# Mutations in a minibinder against L-threonylcarbamoyladenylate synthase

The target was L-threonylcarbamoyladenylate synthase from Cyanobacteriota.

Target sequence: MLSTYNELINAAKSGSVVSFPTDTVPALAVDPQKTEAIYHLKQRSLDKPLILMGASPDDLWDYVEGTPDEQEIWQKIANQHWPGALTLVLPASAKVPPGMNPSGSGTLGIRVPDCAIAQKLLSVTGPLATTSANRSGEPPLREAAAIAAAFPTVCVLEPEVYQNRIGSGLPSTVVQWTGGNWQILRQGAVEL

Starting binder: QLATGGLSPRMLAFARELAERAYRAGISVRKAVEAFINFSDVDREHFDFLIRFYEEVYEELRRQ

Modelled complex:
Amino acid sequence: MLSTYNELINAAKSGSVVSFPTDTVPALAVDPQKTEAIYHLKQRSLDKPLILMGASPDDLWDYVEGTPDEQEIWQKIANQHWPGALTLVLPASAKVPPGMNPSGSGTLGIRVPDCAIAQKLLSVTGPLATTSANRSGEPPLREAAAIAAAFPTVCVLEPEVYQNRIGSGLPSTVVQWTGGNWQILRQGAVEL
Amino acid sequence: QLATGGLSPRMLAFARELAERAYRAGISVRKAVEAFINFSDVDREHFDFLIRFYEEVYEELRRQ
């Protein structure tokens, strides 16, 4: 159902699934300790990871683990591209809740979206576990009304809050750290 | 049905756009299909079809 900003914040903090726009595709988002709800809602296989979104890079670094030299490299690419359509897949730290990584891959995708309203809500909720707002076998939905119709139990941010502005409709670029280099896993809008 | 692998026309159009981007980025067909399945929540039963679909798109682009 369409929700005000305050209703959406309250739903997210109580562990309900929410939806909000990003600069790419709209997100379905949940408390990273309560990810079962989003896997159930989408009928998403547990081997398909979620992305942790935060309001700033500083909110995300504790969720990943690396040497000081590695952390410097990661912060440099983040400073160049965040906020933005780039997801970094990095080694997960012990802070990552078990439900964020149900396959046991040992990595975590992190991103700071280039979307003012998403950054604002994430600054209040803290980082949320996210995936695209789509039904199985279909492309991402782009409009709040369509998302609310497709996911009746989700609190969907009403479009008046962000003046009906929607993202590009293309997913983020995803790069994985390999212990010395980056490997491009998906090519989205950001070109490295 | 034979050309669709059980995926909707809208999903196939979306998959084609992502395949073209993956080709231009130099990503192998297998890795591109794995990323697509992870993003799109497509059931893994479609994996073999998507491999052939991506191979056809890559072949088309290489001939251009």

All structures and outcomes here were predicted by computer, and none has been tested in an experiment.

## Round 1: Met11Gln

Met11Gln lowered predicted affinity, so the starting design was kept. In the binder's first helix, Met11 had rested against a target loop at Gly137, Glu138 and Pro139. Glutamine hydrogen-bonded to the Gly137 backbone but left Pro139, and binder Asp41 lost its hydrogen bond to target Asn134. Although binder Ser40 also gained a backbone bond to Gly137, the new polar contacts apparently did not repay these losses.

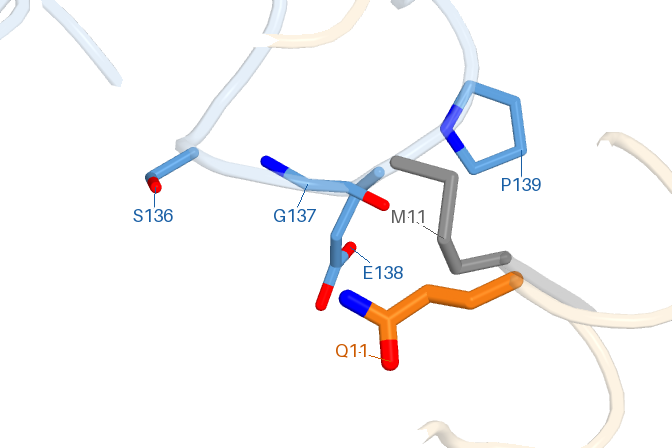
Met11Gln, with the old side chain in gray, the new one in orange and target residues Ser136 to Pro139 in blue. The close-ups each come from a single predicted structure, whose polar contacts are dashed; only those that persist from model to model count as bonds in the text.

## Round 2: Glu17Gln

With Glu17Gln, predicted affinity was essentially unchanged, and the mutation was not kept. Glu17, in the binder's first helix, had only grazed target Leu170, and glutamine found no lasting partner. Removing a charge this peripheral seemed to matter little.

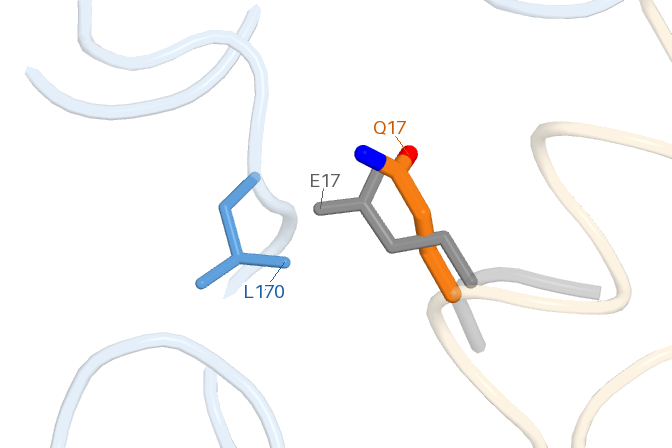
Glu17Gln beside target Leu170.

## Round 3: Arg21Gln and Phe39Met

Arg21Gln with Phe39Met made the design less likely to bind, by the model, and both were dropped. Phe39, in the binder's second helix, had touched target Ser132, Pro140, Pro171 and Arg186, whereas methionine reached only Arg186. In the first helix, position 21 traded target Leu170 for Gly188. Binder Asn38 also lost its backbone hydrogen bond to target Arg44. Giving up the broad aromatic ring plausibly hurt, though neither mutation was tested alone.

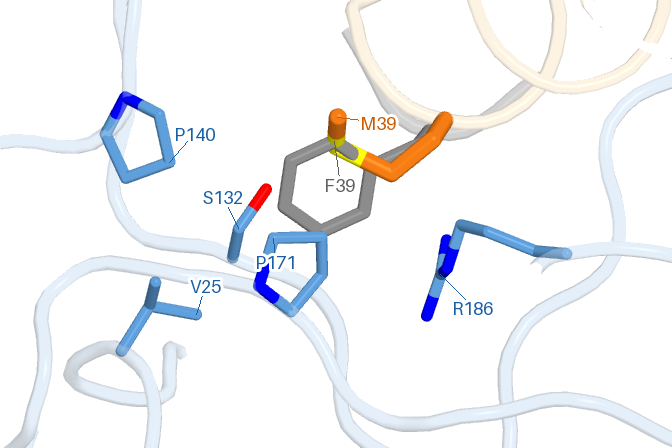
Phe39Met with target Ser132, Pro140, Pro171 and Arg186.

## Round 4: Phe14Leu and Arg21Tyr

Predicted affinity was far lower with Phe14Leu and Arg21Tyr, which were discarded. Phe14, in the binder's first helix, had lain against target Pro139, Pro140 and Pro171, and binder Arg21 against target Leu170. The variant could not be placed reliably, leaving no new contacts to interpret. Aromatic rings stack well on proline, so leucine may have been a poor substitute.

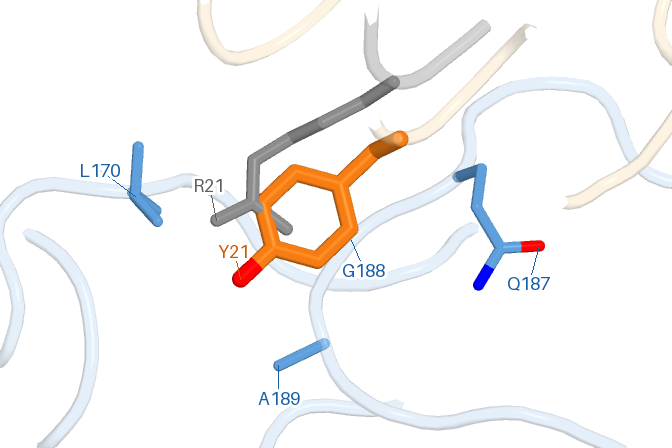
Arg21Tyr near target Leu170, Gln187 and Gly188.

## Round 5: Phe39Trp

Phe39Trp raised predicted affinity and gave the best design so far. Where phenylalanine had met target Ser132, Pro140, Pro171 and Arg186, tryptophan settled against Pro49, Ile51, Val89 and Val174. These target residues, mostly on strands, formed a more uniformly nonpolar patch. The gain belonged to this single mutation, and probably came from covering that patch with an aromatic ring.

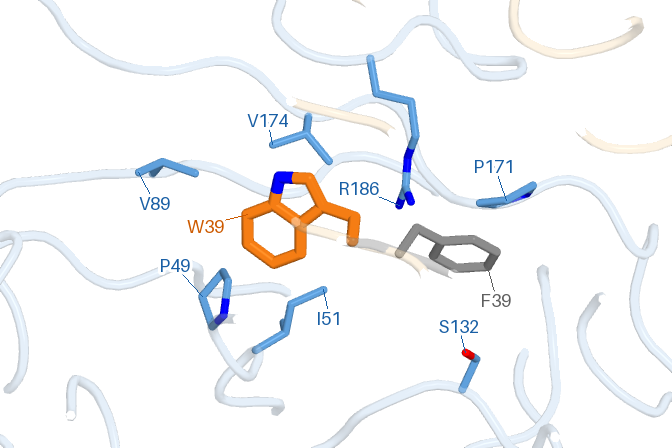
Phe39Trp among target Pro49, Ile51, Val89, Val174 and Arg186.

## Round 6: Arg21His and Ile27Trp

Adding Arg21His and Ile27Trp to the Trp39 design made binding much less likely, by the model, so neither stayed. Binder Arg21 had touched target Leu170 and Gln187 and hydrogen-bonded to the Gly188 backbone. Ile27, in the loop after the binder's first helix, had leaned on target Ile184. No dependable complex emerged. Histidine may have lacked the reach, or tryptophan may have been too bulky.

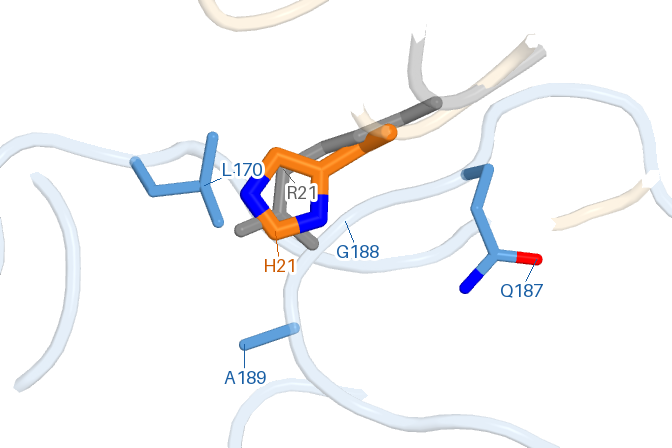
Arg21His with target Leu170, Gln187 and Gly188.

## Round 7: Met11Glu and Ser40Asp

The combination of Met11Glu and Ser40Asp had far lower predicted affinity and was set aside. Binder Met11 had covered target Gly137 through Pro139, while Ser40, at the end of the second helix, had bonded through its backbone to target Lys48. The variant's position was uncertain. Repulsion between binder Glu11 and target Glu138 was one possible cause, but Asp40 could also have contributed.

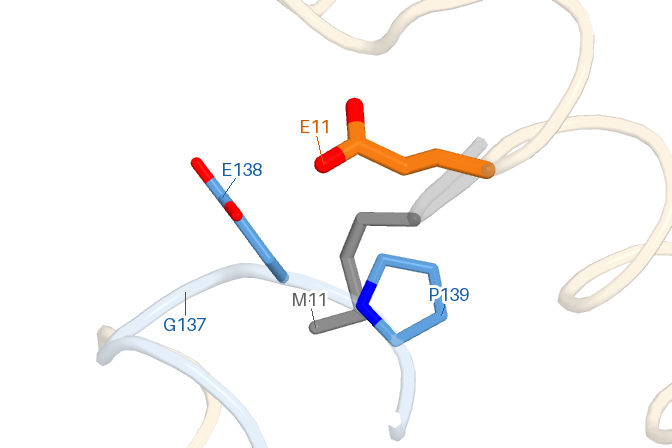
Met11Glu next to target Gly137, Glu138 and Pro139.

## Round 8: Phe14Ile and Ile27Met

Phe14Ile and Ile27Met lowered predicted affinity and were not carried forward. Binder Phe14 had sat firmly against target Pro139, Pro140 and Pro171, but isoleucine only skimmed that area. Methionine at binder position 27 preserved the contact with target Ile184. Nearby, binder Arg10 gained a hydrogen bond to the target Pro140 backbone, while binder Ser8 lost one to target Glu138. The contacts pointed toward the missing ring as the cause, without isolating it.

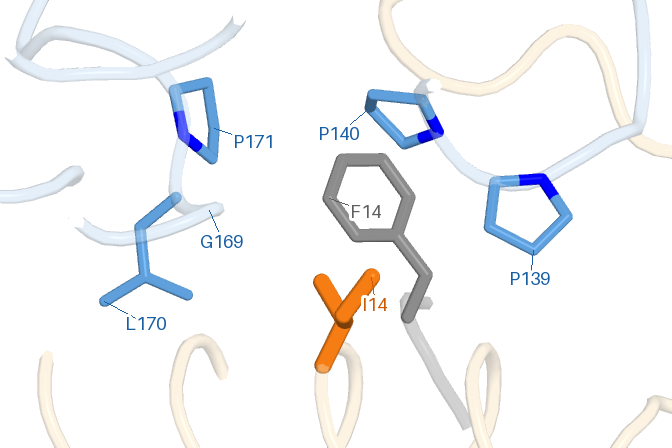
Phe14Ile with target Pro139, Pro140, Leu170 and Pro171.

## Round 9: Leu18Glu and Lys31Ile

Leu18Glu and Lys31Ile raised predicted affinity, and both joined Trp39 in the best design so far. In the binder's first helix, Leu18 had contacted target Pro171 and Arg186, which glutamate only brushed. In the second helix, Lys31 had hardly reached target Gln183, whereas isoleucine nestled against Leu185, a natural pairing of nonpolar side chains.

Other contacts shifted too. Binder Arg21 moved its hydrogen bond from the backbone of target Gly188 to that of Gln187, and binder Ile27 reached target Arg186. Target Lys48 gained a salt bridge with binder Asp41 while losing bonds to the backbones of binder Ile37 and Ser40. Ile31 offered the simplest explanation, but the credit could not be divided.

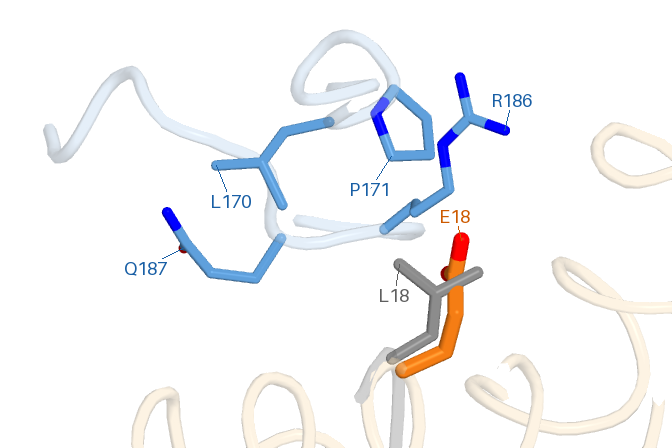
Leu18Glu near target Leu170, Pro171, Arg186 and Gln187.

## Round 10: Phe14Arg and Ile31Arg

By the model, Phe14Arg with Ile31Arg was far less likely to bind, and the pair was rejected. The binder shifted on the target, giving up the contacts of its Phe14 with Pro139 and Pro140 and of its Ile31 with Leu185. Arg14 hydrogen-bonded to the target Gln187 backbone but lay close to the positive charge of target Arg186, while Arg31 bonded to target Gln176. Lost nonpolar contact and charge repulsion probably outweighed the new bonds.

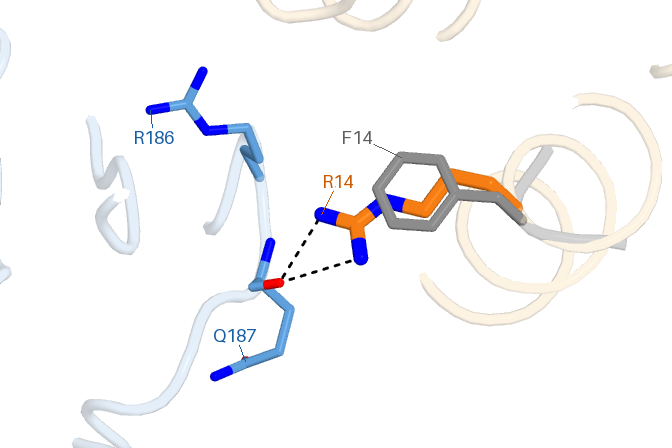
Phe14Arg with target Arg186 and Gln187, the old binder superimposed on the new pose.

## Round 11: Met11Tyr and Ile27Leu

Met11Tyr and Ile27Leu sent predicted affinity sharply lower, so both were dropped. Binder Met11 had followed the target loop from Gly137 to Pro139, and binder Ile27 had touched target Ile184 and Arg186. Without a trustworthy placement, the cause remained open. A rigid ring at 11 or different branching at 27 might have spoiled the fit.

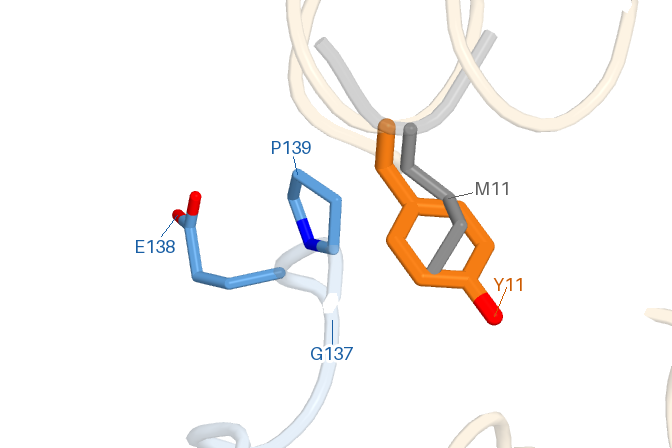
Met11Tyr beside target Gly137, Glu138 and Pro139.

## Round 12: Arg21Val and Asn38His

After Arg21Val and Asn38His, predicted affinity was much lower, and the best design so far stood. Binder Arg21 had bonded to the target Gln187 backbone, which a valine side chain cannot do. Asn38, in the binder's second helix, had touched target Pro49 and bonded through its backbone to target Arg44. Histidine might have crowded that spot, but the model gave no reliable arrangement to check either idea.

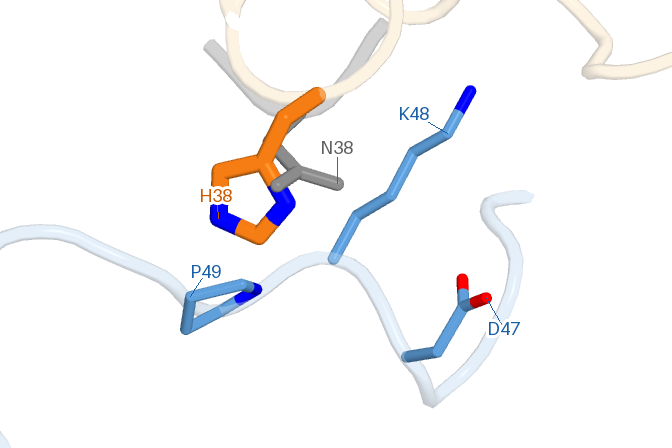
Asn38His with target Asp47, Lys48 and Pro49.

## Round 13: Phe14Tyr and Trp39Tyr

Phe14Tyr with Trp39Tyr was more likely to bind, by the model, and became the best design so far. Binder Tyr14 kept phenylalanine's contacts with target Pro139 and Pro140. Binder Tyr39 held on to target Pro49, Ile51 and Val174, but lacked tryptophan's contact with Val89 and its backbone hydrogen bond to Arg186. Both positions stayed aromatic, and the contacts did not explain the gain.

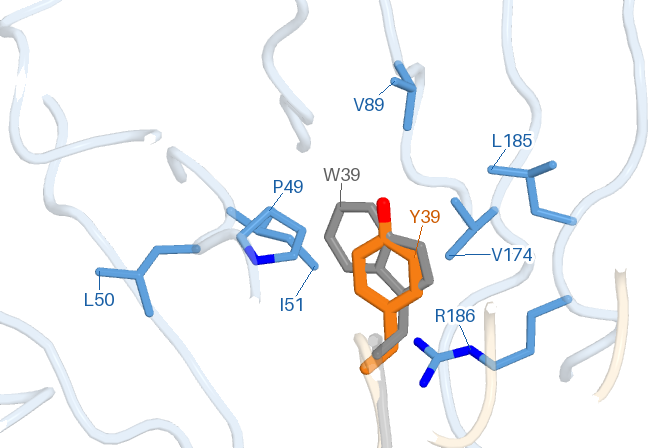
Trp39Tyr among target Pro49, Ile51, Val89, Val174 and Arg186.

## Round 14: Val42Lys

Val42Lys alone gave far lower predicted affinity and was discarded. Val42, in the loop after the binder's second helix, had made a backbone hydrogen bond to target Lys48. Lysine could in principle make the same bond, yet the model found no convincing way to seat the variant. A positive charge near Lys48, or a change in loop shape, may have been responsible.

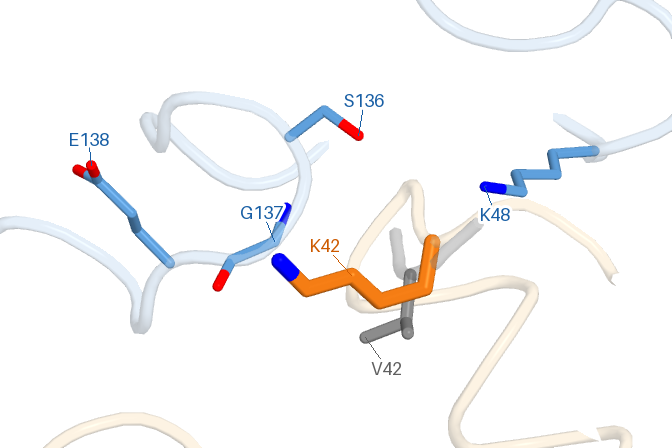
Val42Lys overlaid on the earlier design's pose, with target Lys48 and Ser136 to Glu138.

## Round 15: Ser40Thr and Asp43Ser

Ser40Thr and Asp43Ser left predicted affinity about level, and neither was adopted. Binder Ser40 had only brushed target Asn134 and Arg186, while threonine made a backbone hydrogen bond to Lys48. The binder's loop residue Asp43 had grazed target Lys48 and Ser136, and serine made no stable contact. Binder Tyr14 and Glu18 gained polar contacts with target Arg186, but binder Asp41 lost its salt bridge to Lys48, so the changes may have cancelled out.

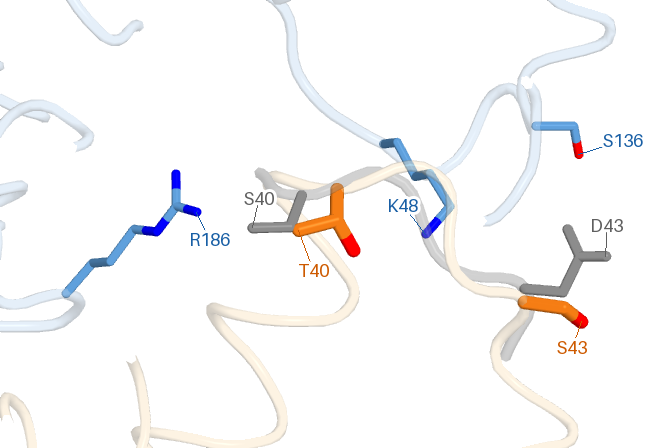
Ser40Thr and Asp43Ser with target Lys48, Ser136 and Arg186.

## Round 16: Ser40Thr and Asp41Glu

Pairing Ser40Thr with Asp41Glu lowered predicted affinity greatly, and the pair was not kept. In the binder's loop, Asp41 had formed salt bridges with target Lys42, Arg44 and Lys48, plus backbone hydrogen bonds to Ser136 and Gly137. Glutamate retained only Lys42 and Arg44, while binder Thr40 took up a backbone bond to Gly137. Binder Asn38 and Tyr39 both left target Pro49. Since Ser40Thr had been tolerated alongside Asp43Ser, glutamate's extra length was the likelier cause.

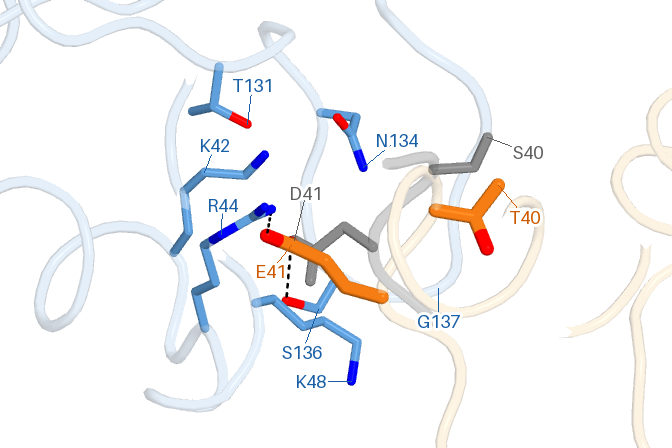
Asp41Glu and Ser40Thr with target Lys42, Arg44, Lys48, Ser136 and Gly137.

## The final design

The best design overall came from round 13 and carried Phe14Tyr, Leu18Glu, Lys31Ile and Phe39Tyr relative to the start. Its predicted affinity was far higher than the starting binder's, and its interface was modelled with confidence.

Final binder: QLATGGLSPRMLAYAREEAERAYRAGISVRIAVEAFINYSDVDREHFDFLIRFYEEVYEELRRQ

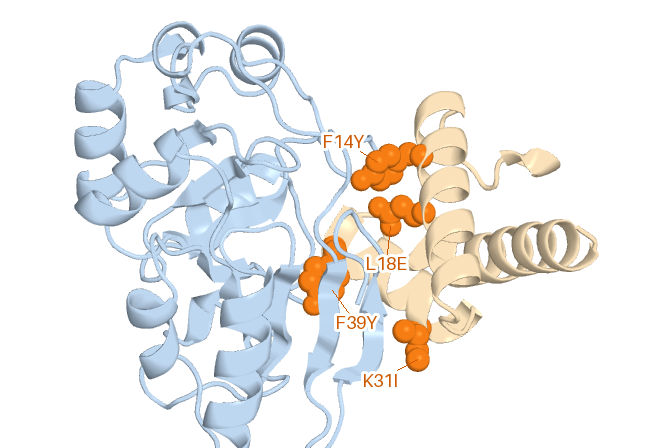
The whole final complex, with the target in pale blue, the binder in pale orange and side chains that differ from the start as orange spheres.

## What this target wants from a binder

The predictions favored aromatic rings at binder position 14, against target Pro139 and Pro140, and at 39, against target Pro49, Ile51 and Val174. Tyrosine at both did best. Nonpolar side chains supported them, with binder Met11 on the target's Gly137 to Pro139 loop, Ile27 on target Ile184, and Ile31, which arrived together with Glu18, on target Leu185.

The favored polar contacts were a short acidic side chain at binder position 41, facing target Lys42, Arg44 and Lys48, and a long hydrogen-bond donor, Arg21, reaching the target backbone at Gln187. The binder's own Arg44, never varied, paired with target Asp47. Binder positions 17 and 43 seemed to matter little.

The clearest thing to avoid was lysine at binder position 42. On the less direct evidence of paired mutations, the predictions also disfavored nonaromatic residues at 14 or 39, lengthening Asp41, and every replacement tried for Met11, Arg21, Ile27 or Asn38, of which only Met11Gln was tested alone.